# Mutating a nanobody against nitrilotriacetate monooxygenase

The starting design is a 123-residue nanobody modelled against nitrilotriacetate monooxygenase from Robiginitomaculum sp., whose sequence here may represent a single domain. All structures and outcomes below come from computation, not from experiment.

Target sequence: MNTTSFDKAEFRKTLGQFATGVTVITTLDGAGARVGITANSFNSLSMEPPLILWSLRNSAYSLPAFAQAEFFNVHILGLGQHELSKCFARRHTDKFGGIETSKGLGGTPVLPEHAALLECKTAHHYAGGDHVIIVGEVIKYSRKDMAPLVIHAGQYTRIND

Starting design: QVQLVESGGGLVQAGGSLRLSCTASGRTSSIVNTAWFRQAPGKERDRVSAISSVSDDTWYHDSVKGRFTISRDNAKNTVYLQMNSLKPEDTAVYYCAALAFTPSRNTRLYFYWGQGTQVTVSS

Here is the predicted structure of the unmutated complex.
């Protein structure tokens, strides 16, 4: 055995102790088709200018779309949306089947239900090992009085009281 | 800049195999992934498979899972696509593409494309 590495399974479980919200992030590809992916790597970055970040695996099916995207939408998911989260986490040929979207910045798809929405302009990409960090400038934002969907230790859950 | 040269295309009978190669030169350390795309006449260019430049993570389009295997040889700066059990619907021009960081101050990913190699699968 020629390399020493982390126990990846234990490392992933360790990271999973950090509870997060869940996002679905959407854009258009170069042909104008709707693209979306579930991410729990979302975080705030800056207030002035207003920036957020998230990361996407180098091998992700959706990376080409996000690499060329001028705009993208961050949907912070609400309680009860775990099936939507699962849908956009799996690779499917028609993730948007049965979902009516409206148009955001640049015609990008906006999902009808969410606890919060951030409409972003792509600012930067940075290398992050086996991921690309994607920075967005928040152009428009909104929130609803809706409890957020939470993930902890690989399980969907909710905030208690 | 990144330059990509494909090879290994050709004519093959249905059920046969081909191995495509994509050799990268230039700023190869800036590559984050390498992918194979294909474009049949009158169709849009579709992503077939991709491999991370850093890890062994791969991605496959559903239409090729189990039949195609992407791999890389870092010493040769070469990515391969092993295509088995070929079908007439696999007929297309196959393009190698690399996503890599530009050298500009505007830190962004950019696609660099090869010239393409024709794969024709006869029935």
């Amino acid at each position: 055995m020629n390399t020493t590495s982390f126990d990846k399974a234990e490392f992933r479980k360790t990271l999973g102790q950090f509870a997060t919200g869940v996002t679905v992030i959407t854009t258009l590809d170069g042909a104008g088709a709707r693209v979306g992916i579930t991410a729990n790597s979302f975080n705030s970055l800056s207030m002035e200018p207003p920036l957020i970040l998230w990361s996407l695996r180098n091998s992700a099916y959706s990376l080409p779309a996000f690499a060329q995207a001028e705009f993208f939408n961050v949907h912070i998911l609400g309680l009860g949306q775990h099936e939507l989260s699962k849908c956009f986490a799996r690779r499917h040929t028609d993730k948007f089947g049965g979902i009516e979207t409206s148009k955001g910045l640049g015609g990008t798809p906006v999902l009808p239900e969410h606890a919060a929405l951030l409409e972003c302009k792509t600012a930067h990409h940075y290398a992050g090992g086996d991921h690309v960090i994607i920075v967005g400038e928040v152009i428009k934002y909104s929130r609803k009085d809706m409890a957020p969907l939470v993930i902890h230790a690989g399980q969907y859950t909710r905030i208690n009281d | 800049q990144v330059q990509l040269v494909e090879s290994g295309g050709g004519l093959v009978q249905a059920g046969g195999s081909l191995r495509l190669s994509c050799t990268a030169s230039g700023r190869t350390s800036s590559i984050v992934n390498t992918a194979w795309f294909r474009q049949a006449p009158g169709k849009e260019r579709d992503r077939v498979s991709a491999i991370s430049s850093v890890s062994d993570d791969t991605w496959y389009h559903d239409s090729v899972k189990g039949r195609f295997t992407i791999s890389r040889d870092n010493a040769k700066n070469t990515v391969y696509l092993q295509m088995n059990s070929l079908k007439p619907e696999d007929t297309a021009v196959y393009y190698c593409a690399a996503l890599a960081f530009t050298p500009s101050r505007n830190t962004r990913l950019y696609f660099y494309w090869g010239q393409g190699t024709q794969v024709t699968v006869s029935s």

Numbering is sequential along each chain, with no antibody scheme applied. The binder's CDR3 lies along a target strand, where T107 and L109 make backbone hydrogen bonds to target H125, with F101 and R108 packed alongside. Binder L99 and F111 rest on the target helix bearing L63, P64 and A67. CDR1, CDR2 and framework R47 meet the target loops at N58–Y61 and G129–D130.

Each step is built on, and compared with, the best design so far, called the parent sequence.

## Step 1: S30G/T102S

Binding to the target after S30G/T102S is predicted to improve. Neither position, in CDR1 and CDR3 respectively, touches the target steadily before or after, so their contacts do not explain the gain. Both mutations are kept. In this new parent, binder D57, initially near the like-charged target D130, forms salt bridges with target R57 and R91.

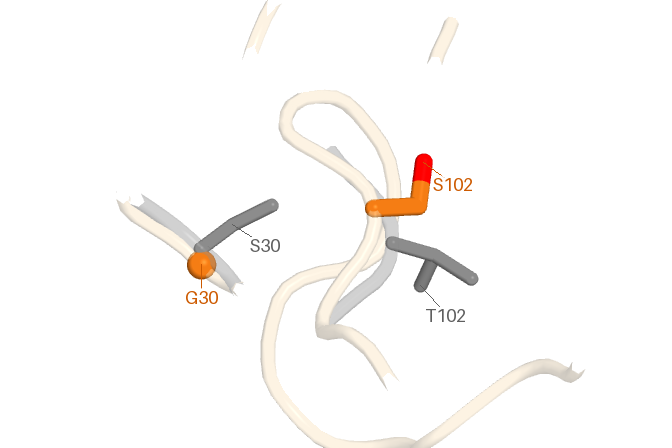
S30G/T102S, with no target residue close enough to draw; close-ups show old side chains in gray, new ones in orange and target residues in blue. In every panel, a dashed line is a polar contact in that particular model; the text follows the consensus of the predictions, so the two can differ.

## Step 2: N33G/D57L

Following N33G/D57L, the target is expected to be bound far worse than by the parent sequence. In the parent, N33 of CDR1 hydrogen-bonds to the backbone of target N58, while D57 of CDR2 pairs with the two arginines and hydrogen-bonds to target S59. Neither new side chain can do this, which may be why no reliable complex emerges. The parent stays.

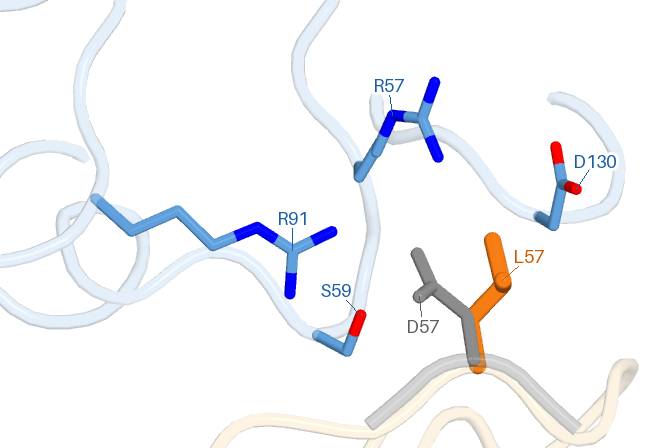
D57L with target R57, S59, R91 and D130.

## Step 3: V32M/N33L/D57I/L109F

V32M/N33L/D57I/L109F, compared with the parent sequence, produces much looser predicted binding. The polar groups at binder 33 and 57 are again removed. V32 and L109, which both rest against target V132, also grow and may crowd it. The variant cannot be placed with confidence, and the loss cannot be assigned to one mutation.

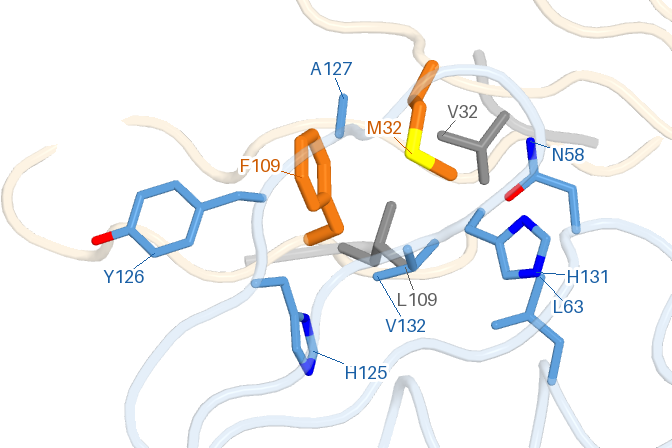
L109F and V32M with target N58, L63, H125, Y126, A127, H131 and V132.

## Step 4: S52D/P103G/R105S/F111E

With S52D/P103G/R105S/F111E in place, modelled binding is far weaker than for the parent sequence, and the binder's position is unresolved. S52 only grazes target N58, S59 and D130, and F111 covers target P64, while P103 and R105 have no lasting contacts. Added negative charge or a more flexible CDR3 could contribute, but the causes cannot be separated.

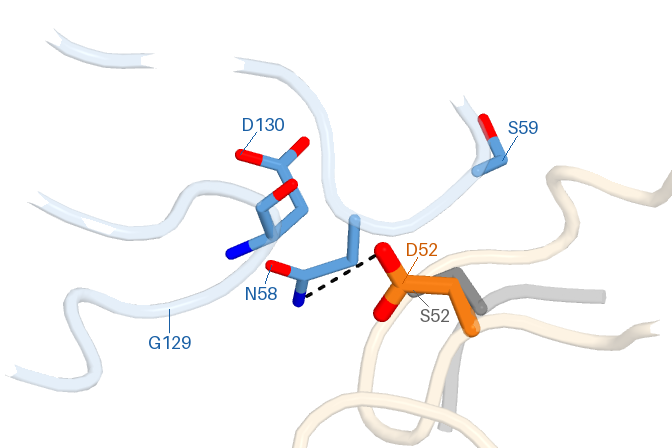
S52D with target N58, S59, G129 and D130.

## Step 5: D56Q/F111E

Modelling suggests that, upon D56Q/F111E, the binder loses much of its affinity. D56 in CDR2 has no stable partner, so the evident change is the exchange of an aromatic ring for a carboxylate beside target P64. No dependable complex forms in this background, although that does not show that the ring itself is required.

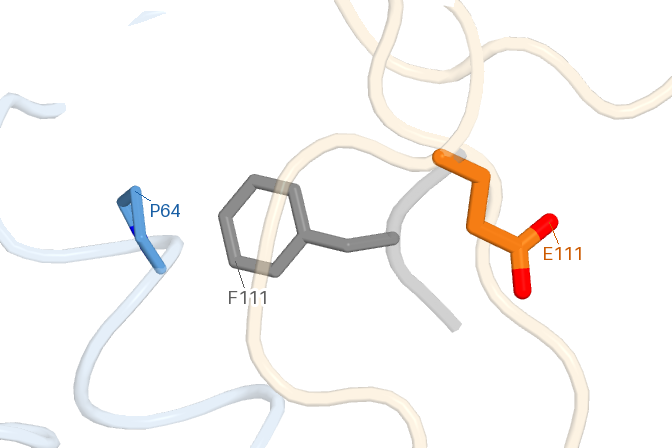
F111E with target P64.

## Step 6: N33Q/S52D/V54S/N106G

For N33Q/S52D/V54S/N106G, predicted binding goes down. Q33 keeps the hydrogen bond to the backbone of target N58, and D52 gains a bond to the same residue. However, S54 only brushes target G129 and D130, whereas valine packed on D130. G106 loses a faint contact with target H125, and binder R108 also leaves that histidine. The lost packing may outweigh the new bond, and the parent is retained.

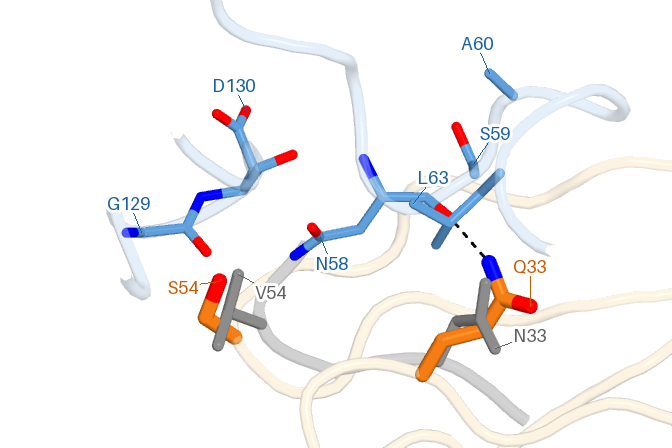
N33Q and V54S with target N58, S59, A60, L63, G129 and D130.

## Step 7: N33W/D57E/F101L/T107Y

Binding after N33W/D57E/F101L/T107Y is predicted to be greatly reduced, with no trustworthy placement. Tryptophan puts a bulky ring where N33 bonds to the target backbone, and glutamate keeps the charge of D57 but extends its reach. In CDR3, F101 loses the ring that lies across target H125–A127, while T107 gains one beside target H124 and Y126. Any of these could spoil the fit.

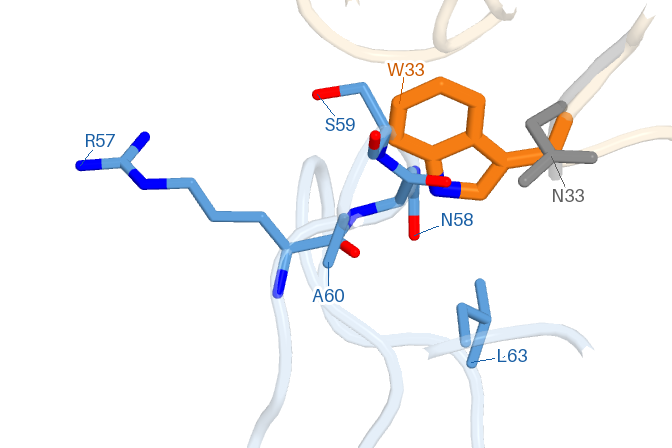
N33W, laid onto the earlier design's pose, with target R57, N58, S59, A60 and L63.

## Step 8: S55I/T107Y/R108N/L109I

Following S55I/T107Y/R108N/L109I, the target is expected to be held far less well than by the parent sequence. S55 merely skims target D130, but binder 107–109 forms the stretch paired with the target strand. Shortening R108, which lies against target T122 and H125, and reshaping both its neighbours plausibly disturbs that pairing. The model finds no convincing complex.

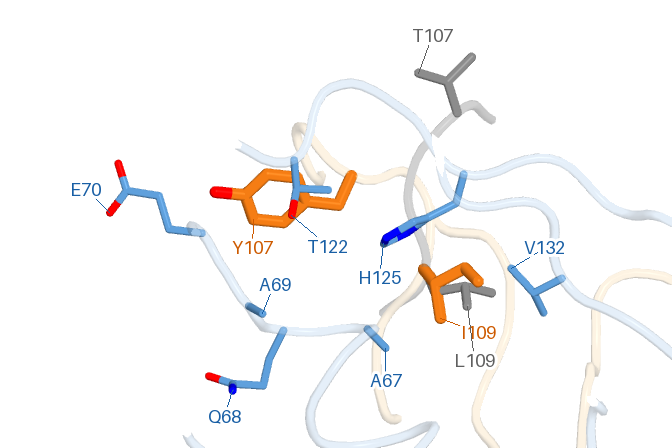
L109I and T107Y with target A67, Q68, A69, E70, T122, H125 and V132.

## Step 9: V32Q/W59F/F101E/T107F

V32Q/W59F/F101E/T107F yields much looser computed binding than the parent sequence, leaving the orientation uncertain. Polar side chains replace the nonpolar ones that meet target V132 and H125–A127, and position 107 again becomes bulky. Binder W59 packs against target Y61 and hydrogen-bonds to the backbone of target R91, and phenylalanine lacks the ring NH for such a bond.

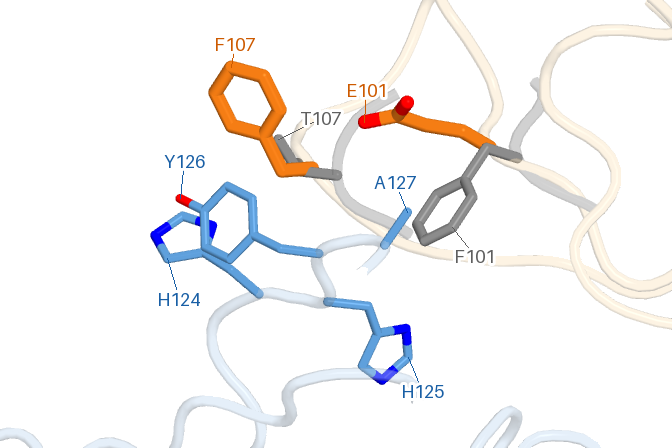
T107F and F101E with target H124, H125, Y126 and A127.

## Step 10: S53L/F111H

With S53L/F111H in place, predicted binding is much weaker than for the parent sequence. Leucine adds bulk in CDR2 where S53 lightly touches target N58, and histidine offers target P64 a smaller, more polar ring. The variant has no well-defined placement, and these modest contacts do not readily explain so large a loss.

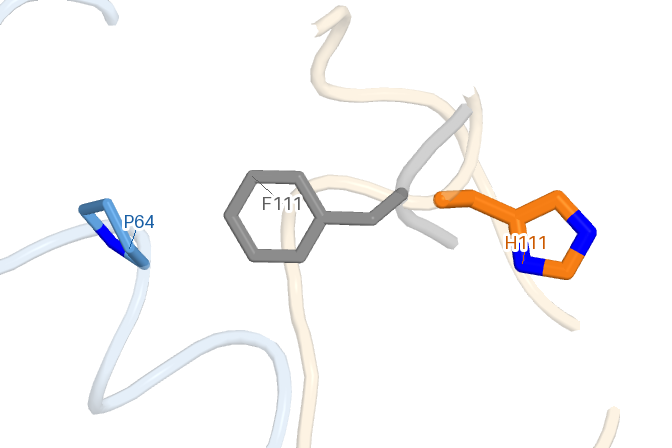
F111H, laid onto the earlier design's pose, with target P64.

## Step 11: S55H/W59I

Modelling suggests that S55H/W59I costs the binder a great deal of affinity and leaves it without a settled position. Isoleucine supplies neither the broad face that W59 presents to target Y61 nor its hydrogen-bond donor. This seems the likelier cause, although a larger residue at binder 55, near target D130, may also matter.

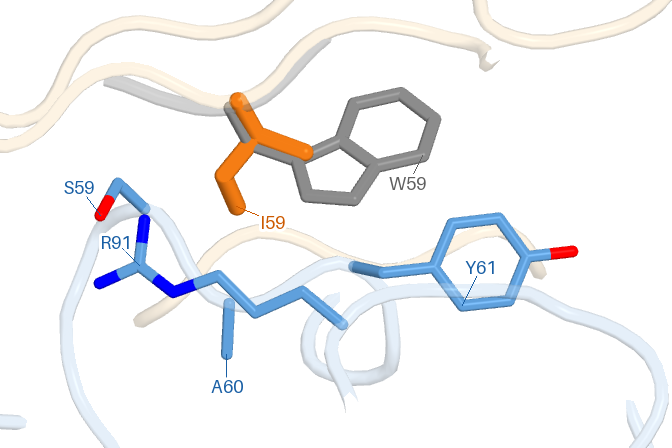
W59I, laid onto the earlier design's pose, with target S59, A60, Y61 and R91.

## Step 12: D57Y/F111Y

For D57Y/F111Y, computed binding falls sharply, and no credible complex is found. F111Y only adds a hydroxyl to the ring over target P64. D57Y is more drastic, placing a large neutral ring where a small carboxylate engages target R57, S59 and R91, and it is the more probable source of the loss.

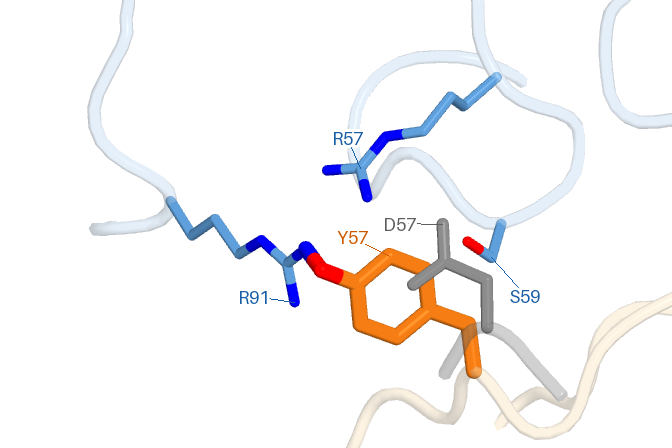
D57Y with target R57, S59 and R91.

## Step 13: L99W/L109Q

Binding after L99W/L109Q is predicted to be severely reduced. In the parent, L99 fits against target L63, P64 and A67, and L109 against target A67, H125 and V132. Tryptophan may be too large and glutamine too polar for this mostly hydrophobic patch between helix and strands. The model cannot position the variant reliably.

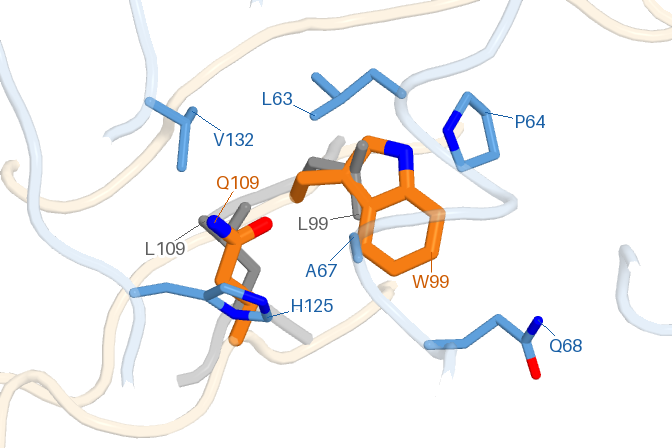
L109Q and L99W with target L63, P64, A67, Q68, H125 and V132.

## Step 14: N33A/T107H/R108W/L109V

Following N33A/T107H/R108W/L109V, the target is expected to be bound far worse than by the parent sequence, again without a clear binding mode. Alanine removes the amide that reaches target N58. Along the target strand, rings replace T107 and R108, and valine reaches less far than L109, so both CDR1 and CDR3 may lose their hold.

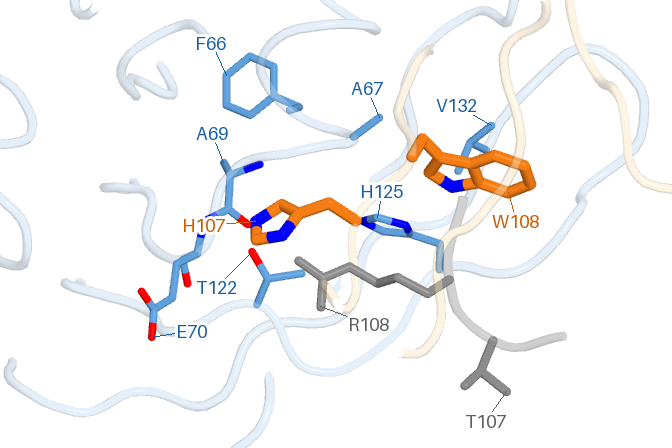
R108W and T107H, laid onto the earlier design's pose, with target F66, A67, A69, E70, T122, H125 and V132.

## Step 15: S55G/D56Q/R105S/N106P

S55G/D56Q/R105S/N106P produces much tighter predicted binding than the parent sequence. G55 gives up a marginal contact with target D130, Q56 and S105 stay clear of the target, and P106 grazes target H125 as asparagine did. These contacts do not account for the gain. Glycine may ease the CDR2 turn, and proline may stiffen CDR3 just before its strand pairing, but neither is tested alone. All four mutations are carried forward.

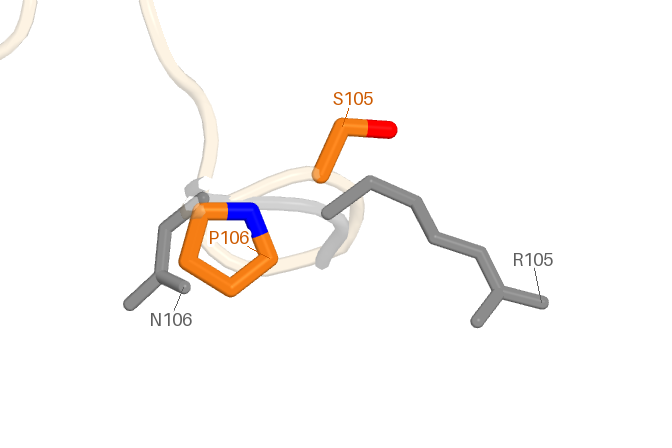
N106P and R105S, with no target residue close enough to draw.

## Step 16: N33K/S52M

With N33K/S52M in place, modelled binding is far weaker than for the parent sequence. K33 bonds to the backbones of target N58 and A60, while M52 packs on target N58 and S59 but loses the hydrogen bond that S52 now makes to N58. Binder V32 loses its backbone bond to N58 and its contact with target V132, and binder V54 leaves target G129. The longer side chains may push these loops away, and the parent stays.

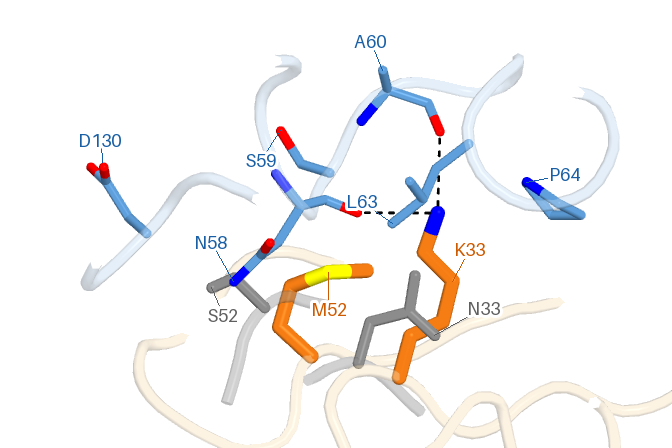
N33K and S52M with target N58, S59, A60, L63, P64 and D130.

## Step 17: Y110K/F111E

Modelling suggests that, upon Y110K/F111E, the binder gains affinity. Position 110 has no persistent target contact either way, and E111 only skims target P64, which binder L99 now packs against. Binder R108 gains contact with target T122, binder R47 shifts a hydrogen bond from the backbone of target Y61 to that of S59, and binder V54 leaves target D130.

F111E also appears in the losses of steps 4 and 5, so its effect seems to depend on context. The neighbouring lysine may offset its charge, or the step 15 mutations may make the ring dispensable. Both mutations are kept.

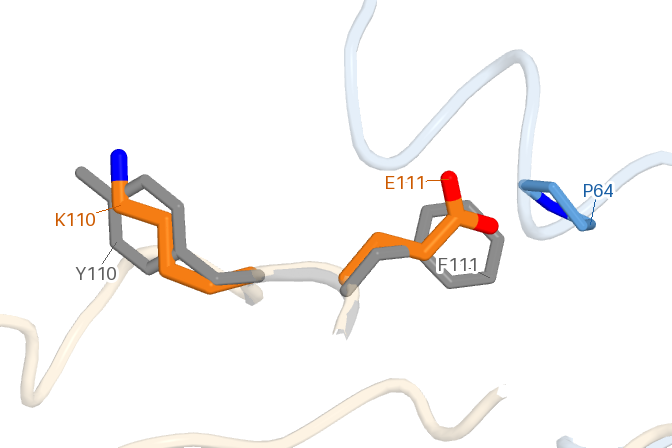
F111E and Y110K with target P64.

## The resulting design

The best design overall is that of step 17, carrying S30G/S55G/D56Q/T102S/R105S/N106P/Y110K/F111E. It is predicted to bind far better than the start, through a confidently modelled interface.

Final design: QVQLVESGGGLVQAGGSLRLSCTASGRTSGIVNTAWFRQAPGKERDRVSAISSVGQDTWYHDSVKGRFTISRDNAKNTVYLQMNSLKPEDTAVYYCAALAFSPSSPTRLKEYWGQGTQVTVSS

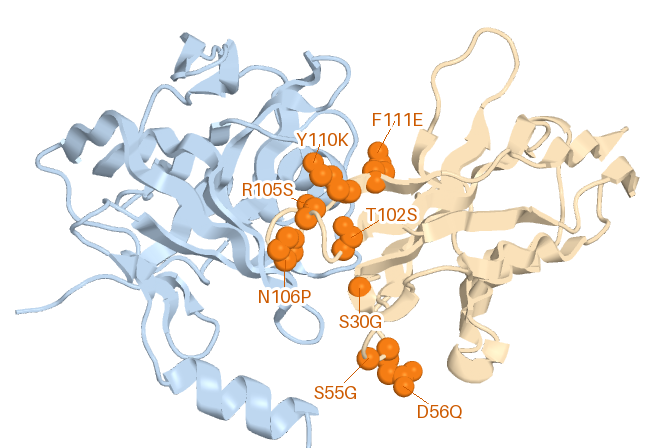
The whole final complex, with the target in pale blue, the binder in pale orange and side chains that differ from the start as orange spheres.

## What the target wants from a binder

The predictions favor a CDR3 that pairs its backbone with target H125, using a small polar T107, a long R108 and an aromatic F101 along that strand. Medium-sized aliphatic residues, binder L99, L109 and V32, suit the patch formed by target L63, P64, A67 and V132.

Around target N58 they favor compact hydrogen-bonding residues, binder N33 and S52, with binder V54 against target G129 and binder R47 bonding to the loop backbone. The basic site at target R57 suits the short acidic side chain of binder D57, and target Y61 and R91 suit the broad ring of binder W59.

The predictions disfavor added bulk at binder 33, 52 and 107, loss of the aspartate at 57, and polar replacements for the hydrophobic core, although each inference rests on mutations made in combination. The predicted gains come from leaving that core intact and changing residues at or beyond its edge.